Q: The target is a polymerase beta nucleotidyltransferase domain-containing protein from Thermoproteota, possibly just one domain of it.

Target sequence: MDKGIYDCFRSIASKYGLRYLVVYGSHAGGYAGPHSDYDVAVKAGRNLSLVERGLILSMLEKCAGRRVDLLVIDDWNPIAVWEALSNGDLIYYCGRECLNEYYEDLAKAIDEVADLEPLIKLFRREMHYALTRSGGKNF

Starting nanobody, numbered sequentially rather than by an antibody scheme: QVQLQESGGGLVQPGGSLRLSCAASGTTVSSNPMGWYRQAPGKERELVASIISNGITNYAESVEGRFTISRDNVKNTLYLQMNSLKPEDTAMYYCRDYRTFSWGQGTQVTVSS

Backbone model:
């Protein structure tokens, strides 16, 4: 139902030469309220300067008429990338190479998060045990 | 708990066809990004085909034009139709749900004359 906004986002992605753009969060899930922020993830395939990031964000917010939370995939936080790409709608990509890159990035992120899961579970178990044994002092 | 169960593998002659199935429970195949991977002896697991929530598909270059990924929302099942099979396609094939990190146990495909 955000067709006009999505077309505007695609225009921005094309203007800045982005490789792909994903909308995720509540708007992708269909549970957005009237004031919900847009969550947008972009892949540039190059280092975006702080100025470029600000310009892209500003233009996306103008399209949406509300706040946008911008994730730059190139910064590579595997948990954030996995969340965005696995839960979101891929609404723009610059052709076959960029579509391939989206799938490669998703697969890489899921592998990296999966490799961390046993350590995350072990850490949580050790922290819980320490807190219950030591009388529950908060960190 | 998510469970993924692959089936449909087997021994087939070069040029033959197989259809792999991945039956899912505890997750929804129709709306999740899903993929098929394969692992040949002595090699790393590689992505073969993927499908995202809006139905866009992607294939490894080595299988494009020969393999087709699809899904059946009623059966909650992911498929891989494999045509024109080559000996190089011999591998253990796995399905994966990208949202839940789940793998199936795998189904063996062997292409041999």
């Amino acid at each position: 139902m955000d067709k006009g906004i999505y077309d505007c986002f695609r225009s921005i992605a094309s203007k800045y030469g982005l490789r792909y753009l994903v909308v995720y969060g509540s708007h992708a899930g269909g549970y957005a309220g009237p004031h919900s922020d847009y969550d947008v993830a972009v892949k540039a395939g190059r280092n975006l300067s702080l100025v470029e990031r600000g310009l892209i964000l500003s233009m996306l917010e103008k399209c949406a008429g509300r706040r946008v939370d911008l994730l730059v995939i190139d910064d590579w936080n595997p948990i954030a990338v996995w969340e965005a790409l696995s839960n979101g709608d891929l609404i723009y990509y610059c052709g076959r190479e960029c579509l391939n890159e989206y799938y490669e990035d998703l697969a890489k992120a899921i592998d990296e998060v999966a490799d961390l899961e046993p350590l995350i579970k072990l850490f949580r178990r050790e922290m819980h045990y320490a807190l219950t044994r030591s009388g529950g002092k908060n960190f | 708990q998510v469970q993924l169960q692959e089936s449909g593998g087997g021994l087939v002659q070069p040029g033959g066809s197989l259809r792999l199935s991945c039956a899912a429970s505890g997750t929804t195949v129709s709306s999740n990004p899903m993929g098929w991977y394969r692992q040949a002896p002595g090699k790393e697991r590689e992505l073969v085909a993927s499908i995202i929530s809006n139905g866009i598909t992607n294939y490894a270059e080595s299988v494009e034009g020969r393999f087709t990924i699809s899904r059946d929302n009623v059966k909650n099942t992911l498929y891989l139709q494999m045509n024109s099979l080559k000996p190089e396609d011999t591998a253990m094939y796995y399905c994966r749900d990208y949202r839940t990190f789940s793998w199936g146990q795998g189904t063996q495909v062997t292409v041999s004359s």

What is the site like?

A: It is mostly helical, with some strand and loop, and mixes hydrophobic, polar and charged side chains. All structures and outcomes here are computed from modelled interfaces, not measured.

Q: Does swapping the binder's phenylalanine 101 to tyrosine, in CDR3, favour or disfavour binding?

A: It is predicted to favour binding. The starting design cannot be placed reliably on the target, whereas Tyr101 rests against the target's Trp82, Ile110 and Val113. These contacts do not explain why the added hydroxyl helps. This variant becomes the parent, the base for further swaps until something beats it.

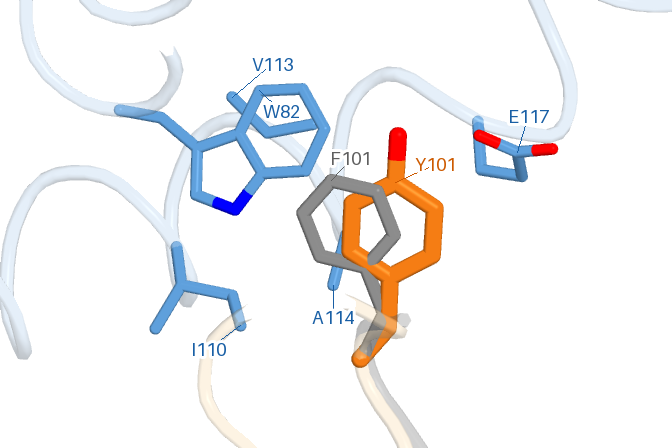
Phenylalanine 101 to tyrosine, with the old side chain gray, the new one orange, and target residues including Trp82, Ile110 and Val113 blue. The close-ups each come from a single predicted structure, whose polar contacts are dashed; a bond that most other predictions lack is treated as absent in the text.

Q: Is asparagine 58 to isoleucine, in CDR2, worth pursuing?

A: No, it is expected to bind worse. Asn58 hydrogen-bonds to the target's Asn100 and lies against its Tyr103. Isoleucine's side chain cannot make that bond, which may be why the binder's placement becomes uncertain.

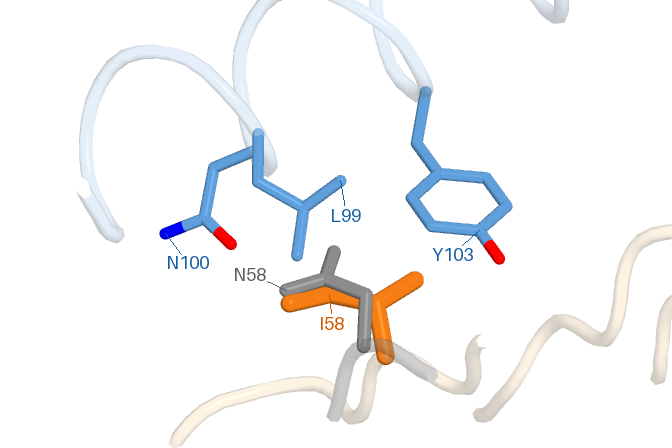
Asparagine 58 to isoleucine, beside the target's Leu99, Asn100 and Tyr103.

Q: Is the variant with serine 53 to arginine, in CDR2, the better binder?

A: Yes, predicted far better. Serine only grazes the target's Gly88 and Asp89. Arginine forms a salt bridge with Asp89 and a hydrogen bond to the target's Asn87 backbone, so reach and positive charge probably both help. Nearby, the binder's Arg99 trades its bond to Asn87 for contact with the target's Ser86. This is the new parent.

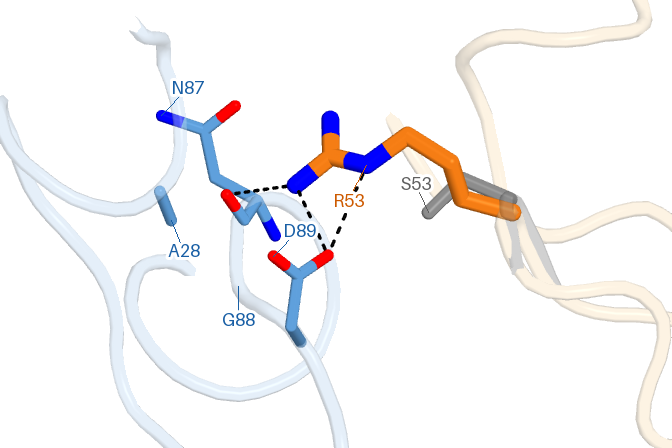
Serine 53 to arginine, near the target's Asn87, Gly88 and Asp89.

Q: Does isoleucine 56 to methionine, in CDR2, leave binding intact?

A: No, it severely impairs predicted binding. Both residues touch the target's Tyr93 and Leu99 and bond through their backbone to its Tyr103. However, the binder's Asn54 and Asn58 lose their hydrogen bonds to the target's Leu90 backbone and Asn100, respectively. Flexible methionine may brace the loop less well than branched isoleucine.

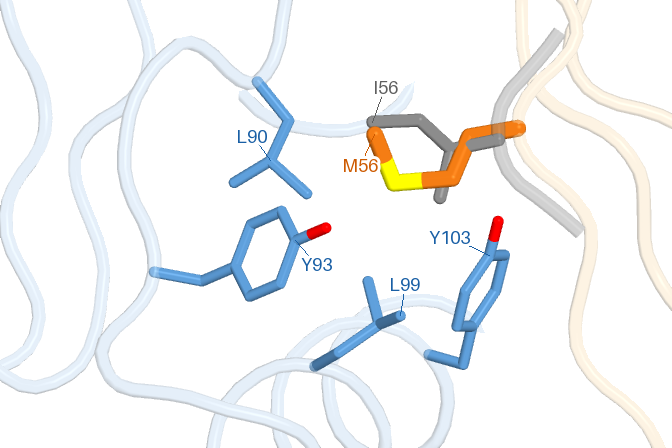
Isoleucine 56 to methionine, with the target's Tyr93, Leu99 and Tyr103.

Q: Would tyrosine 98 to valine, in CDR3, hurt the binder's grip?

A: Yes, it is predicted to weaken binding greatly. Tyr98 lies across the target's Leu106, Ala107 and Ile110, with its backbone bonded to the target's Trp82. Valine is probably too small to cover this hydrophobic patch, and the variant has no dependable bound position.

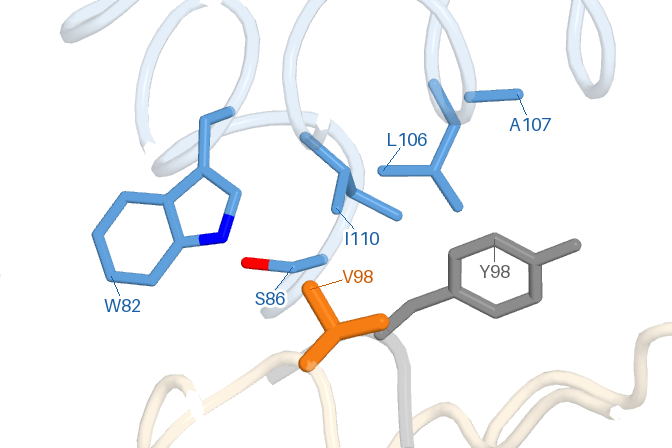
Tyrosine 98 to valine, among the target's Trp82, Leu106, Ala107 and Ile110.

Q: Does tyrosine 101 to lysine make a stronger or weaker binder than the parent?

A: Much weaker, by prediction. In this parent, Tyr101 covers the target's Val113, Ala114 and Glu117. Lysine contacts the target's Trp82, Ile110 and Val113 and even forms a salt bridge with Glu117. That charge pair apparently cannot replace a broad aromatic face.

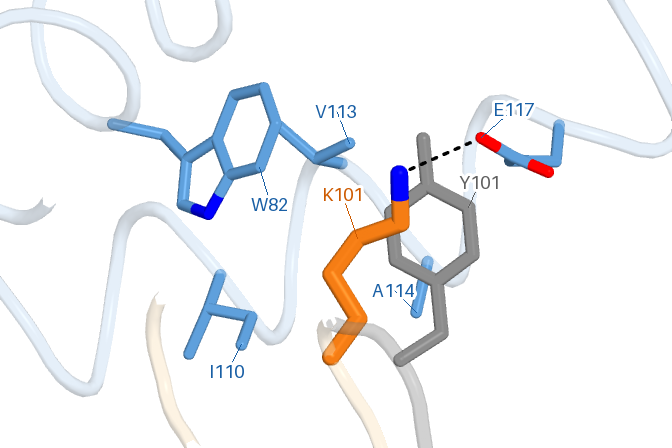
Tyrosine 101 to lysine, near the target's Ile110, Val113, Ala114 and Glu117.

Q: Does arginine 99 to serine, in CDR3, favour or disfavour binding?

A: It disfavours modelled binding. Arg99 makes a salt bridge with the target's Glu83, hydrogen-bonds to its Ser86 and leans on Ser86 and Asn87. Short, neutral serine merely brushes the target's Trp82 and Ser86, presumably lacking the reach and charge for that network.

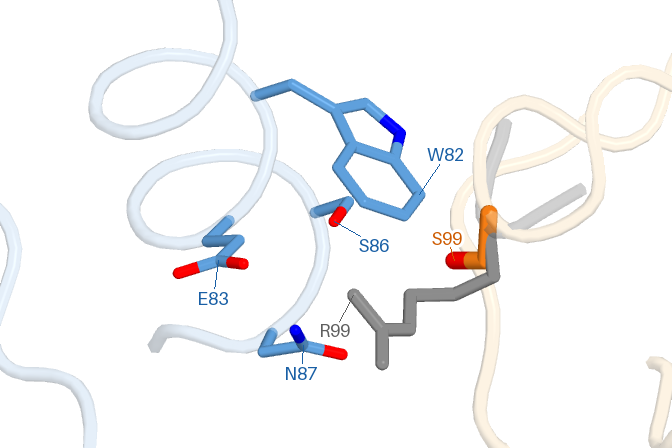
Arginine 99 to serine, beside the target's Trp82, Glu83 and Ser86.

Q: Is arginine 99 to lysine worth pursuing?

A: No, it is predicted to bind worse. Lysine touches and hydrogen-bonds to the target's Asn87 but loses the links to its Glu83 and Ser86. Charge alone seems insufficient; arginine's forked tip can engage several partners at once.

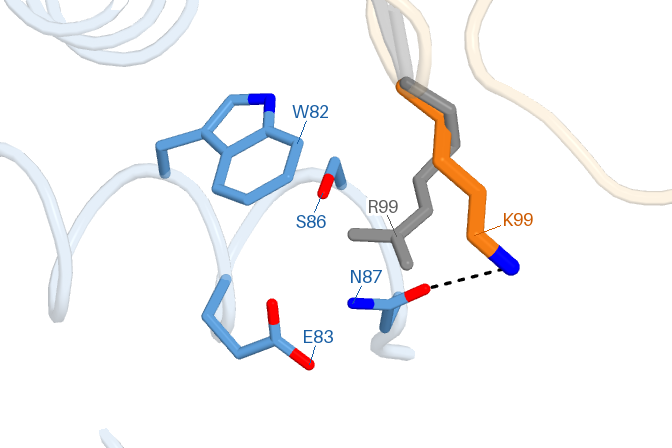
Arginine 99 to lysine, with the target's Glu83, Ser86 and Asn87.

Q: Is the arginine 53 to tyrosine variant the better binder?

A: No, predicted far worse. Tyrosine touches and hydrogen-bonds to the target's Asp89, but the salt bridge and the bond to its Asn87 backbone disappear. The binder's Asn54 also loses its bond to the target's Leu90. A neutral ring seems a poor substitute for the charge.

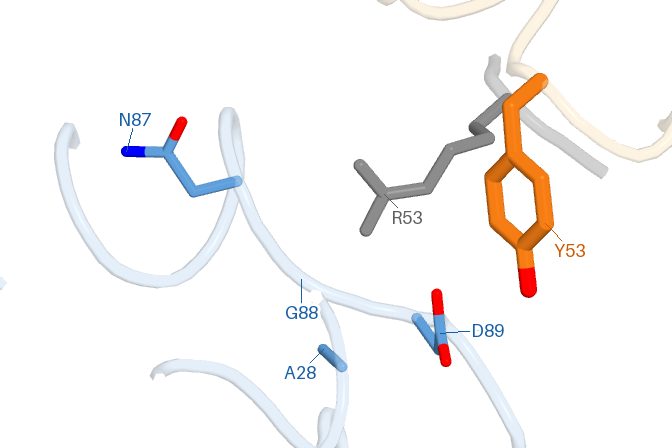
Arginine 53 to tyrosine, near the target's Asn87, Gly88 and Asp89.

Q: Does aspartate 97 to methionine, in CDR3, leave binding intact?

A: No, computed binding falls sharply. Asp97 only skims the target's Ile110, and methionine makes no lasting contact. Yet the binder's Arg99 loses its salt bridge to the target's Glu83 and its bond to Ser86, suggesting that Asp97 helps shape the loop.

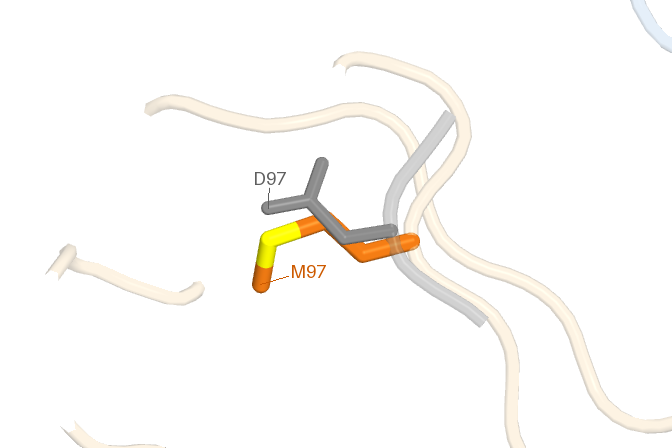
Aspartate 97 to methionine, with no target residue close enough to draw.

Q: Would arginine 53 to asparagine hurt the grip?

A: Yes, it is expected to weaken binding. Asparagine scarcely reaches the target's Gly88 and gives up the links to its Asn87 and Asp89, again pointing to a need for length and charge.

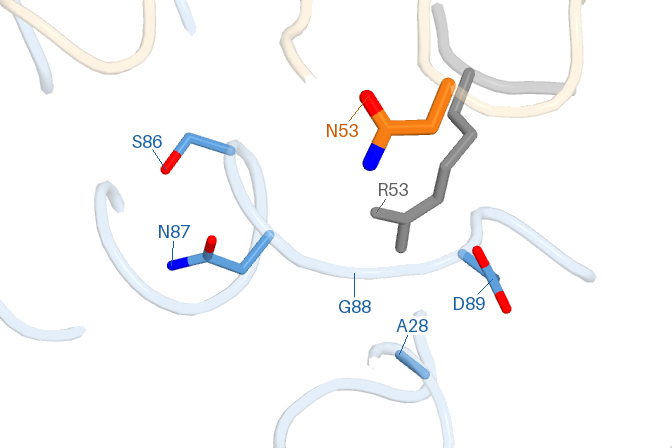
Arginine 53 to asparagine, beside the target's Asn87, Gly88 and Asp89.

Q: With isoleucine 52 to threonine, in CDR2, is binding stronger or weaker than the parent's?

A: Stronger, as modelled. Threonine keeps isoleucine's contacts with the target's Leu90, Tyr102 and Tyr103, including the backbone bond to Tyr103. The binder's Ile51 gains its own backbone bond to Tyr103, while Arg53 bonds to the target's Ala28 backbone and settles against its Asn87. The smaller side chain may let the loop sit closer. This variant becomes the parent.

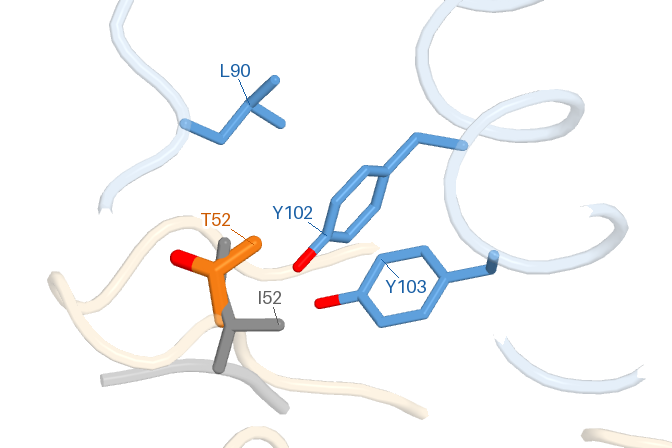
Isoleucine 52 to threonine, among the target's Leu90, Tyr102 and Tyr103.

Q: Does isoleucine 56 to leucine favour or disfavour binding?

A: It is predicted to disfavour binding. Leucine still touches the target's Leu90 and Tyr93, but loses Leu99 and the backbone bond to Tyr103. The binder's Thr52 also loses contact with the target's Leu90 and Tyr102. As with methionine, hydrophobicity without isoleucine's shape appears inadequate.

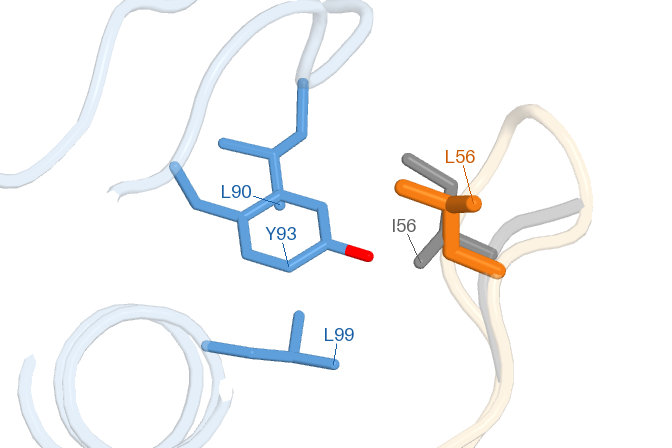
Isoleucine 56 to leucine, with the target's Leu90, Tyr93 and Leu99.

Q: Is asparagine 54 to aspartate, in CDR2, worth pursuing?

A: No, its predicted binding is far worse. Asn54 rests against the target's Asp89 and hydrogen-bonds to its Leu90 backbone. Aspartate loses that bond and puts a negative charge beside Asp89, which probably repels it.

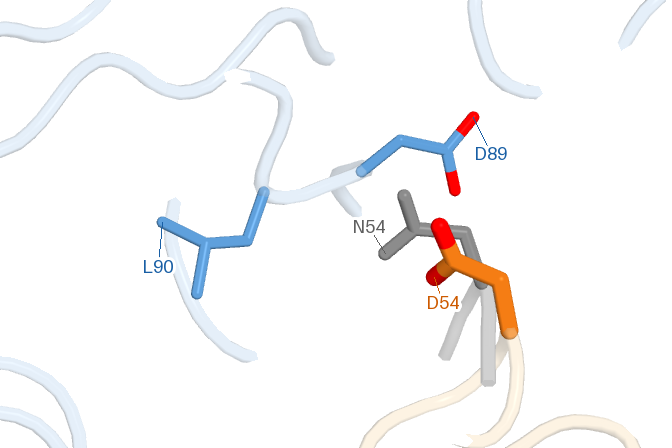
Asparagine 54 to aspartate, beside the target's Asp89 and Leu90.

Q: Is the arginine 53 to tryptophan variant the better binder?

A: No, predicted much worse. Tryptophan hydrogen-bonds to the target's Asp89 and Gly88 backbone, but forfeits the salt bridge and the bond to its Ala28. The binder's Ile51, Thr52 and Asn54 each lose a contact too, so the bulky ring may displace the loop.

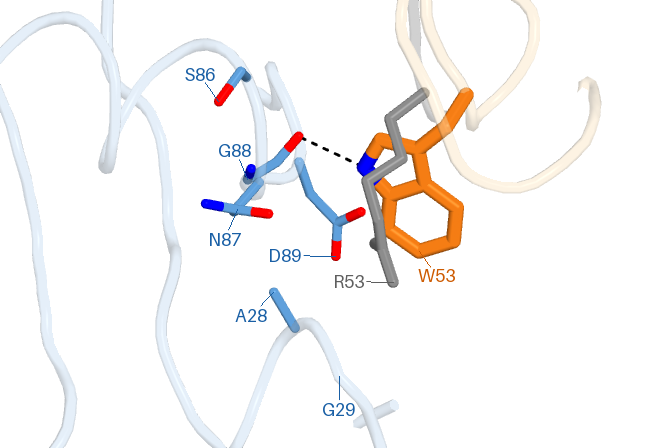
Arginine 53 to tryptophan, near the target's Ala28, Gly88 and Asp89.

Q: Does serine 50 to glycine, in CDR2, leave binding intact?

A: Yes, and it improves it in the prediction. Serine lies against the target's Tyr103, whereas glycine hydrogen-bonds to it through the backbone, and the binder's framework Leu47 now touches it too. Removing the side chain probably makes room for the ring. The swap is kept.

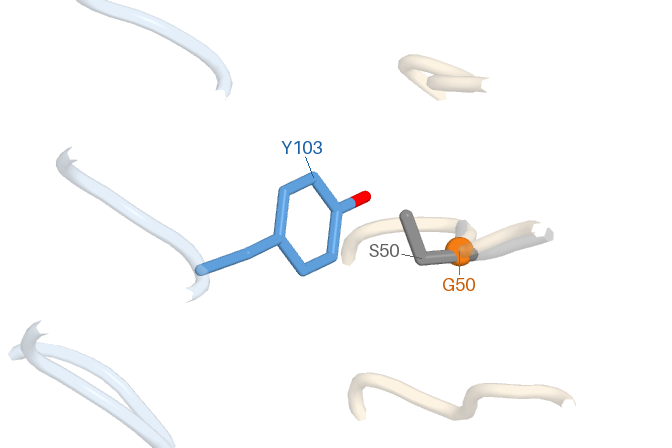
Serine 50 to glycine, beside the target's Tyr103.

Q: Which design comes out best overall?

A: The one combining phenylalanine 101 to tyrosine, serine 53 to arginine, isoleucine 52 to threonine and serine 50 to glycine. It is predicted to bind far better than the start, with a confidently modelled interface.

Final sequence: QVQLQESGGGLVQPGGSLRLSCAASGTTVSSNPMGWYRQAPGKERELVAGITRNGITNYAESVEGRFTISRDNVKNTLYLQMNSLKPEDTAMYYCRDYRTYSWGQGTQVTVSS

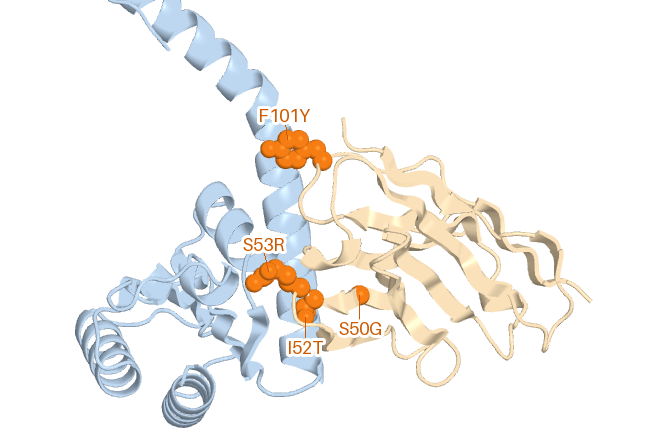
The final complex, with the target pale blue, the binder pale orange and side chains that differ from the start as orange spheres.

Q: What does this target want from a binder?

A: In CDR2, the predictions favour Arg53 and neutral Asn54 beside the target's Asp89, small Gly50 and Thr52 around its Tyr103, Ile56 against its Leu90, Tyr93 and Leu99, and polar Asn58 at its Asn100. In CDR3, they favour tyrosines at 98 and 101 over the target's hydrophobic helical surface, Arg99 at its Glu83 and Ser86, and Asp97, probably as loop support.

They disfavour neutral residues at binder position 53, particularly large rings, a negative charge at 54, and loss of either CDR3 tyrosine ring. Even conservative swaps, such as arginine 99 to lysine or isoleucine 56 to leucine, cost predicted binding, so shape appears to matter alongside charge and hydrophobicity.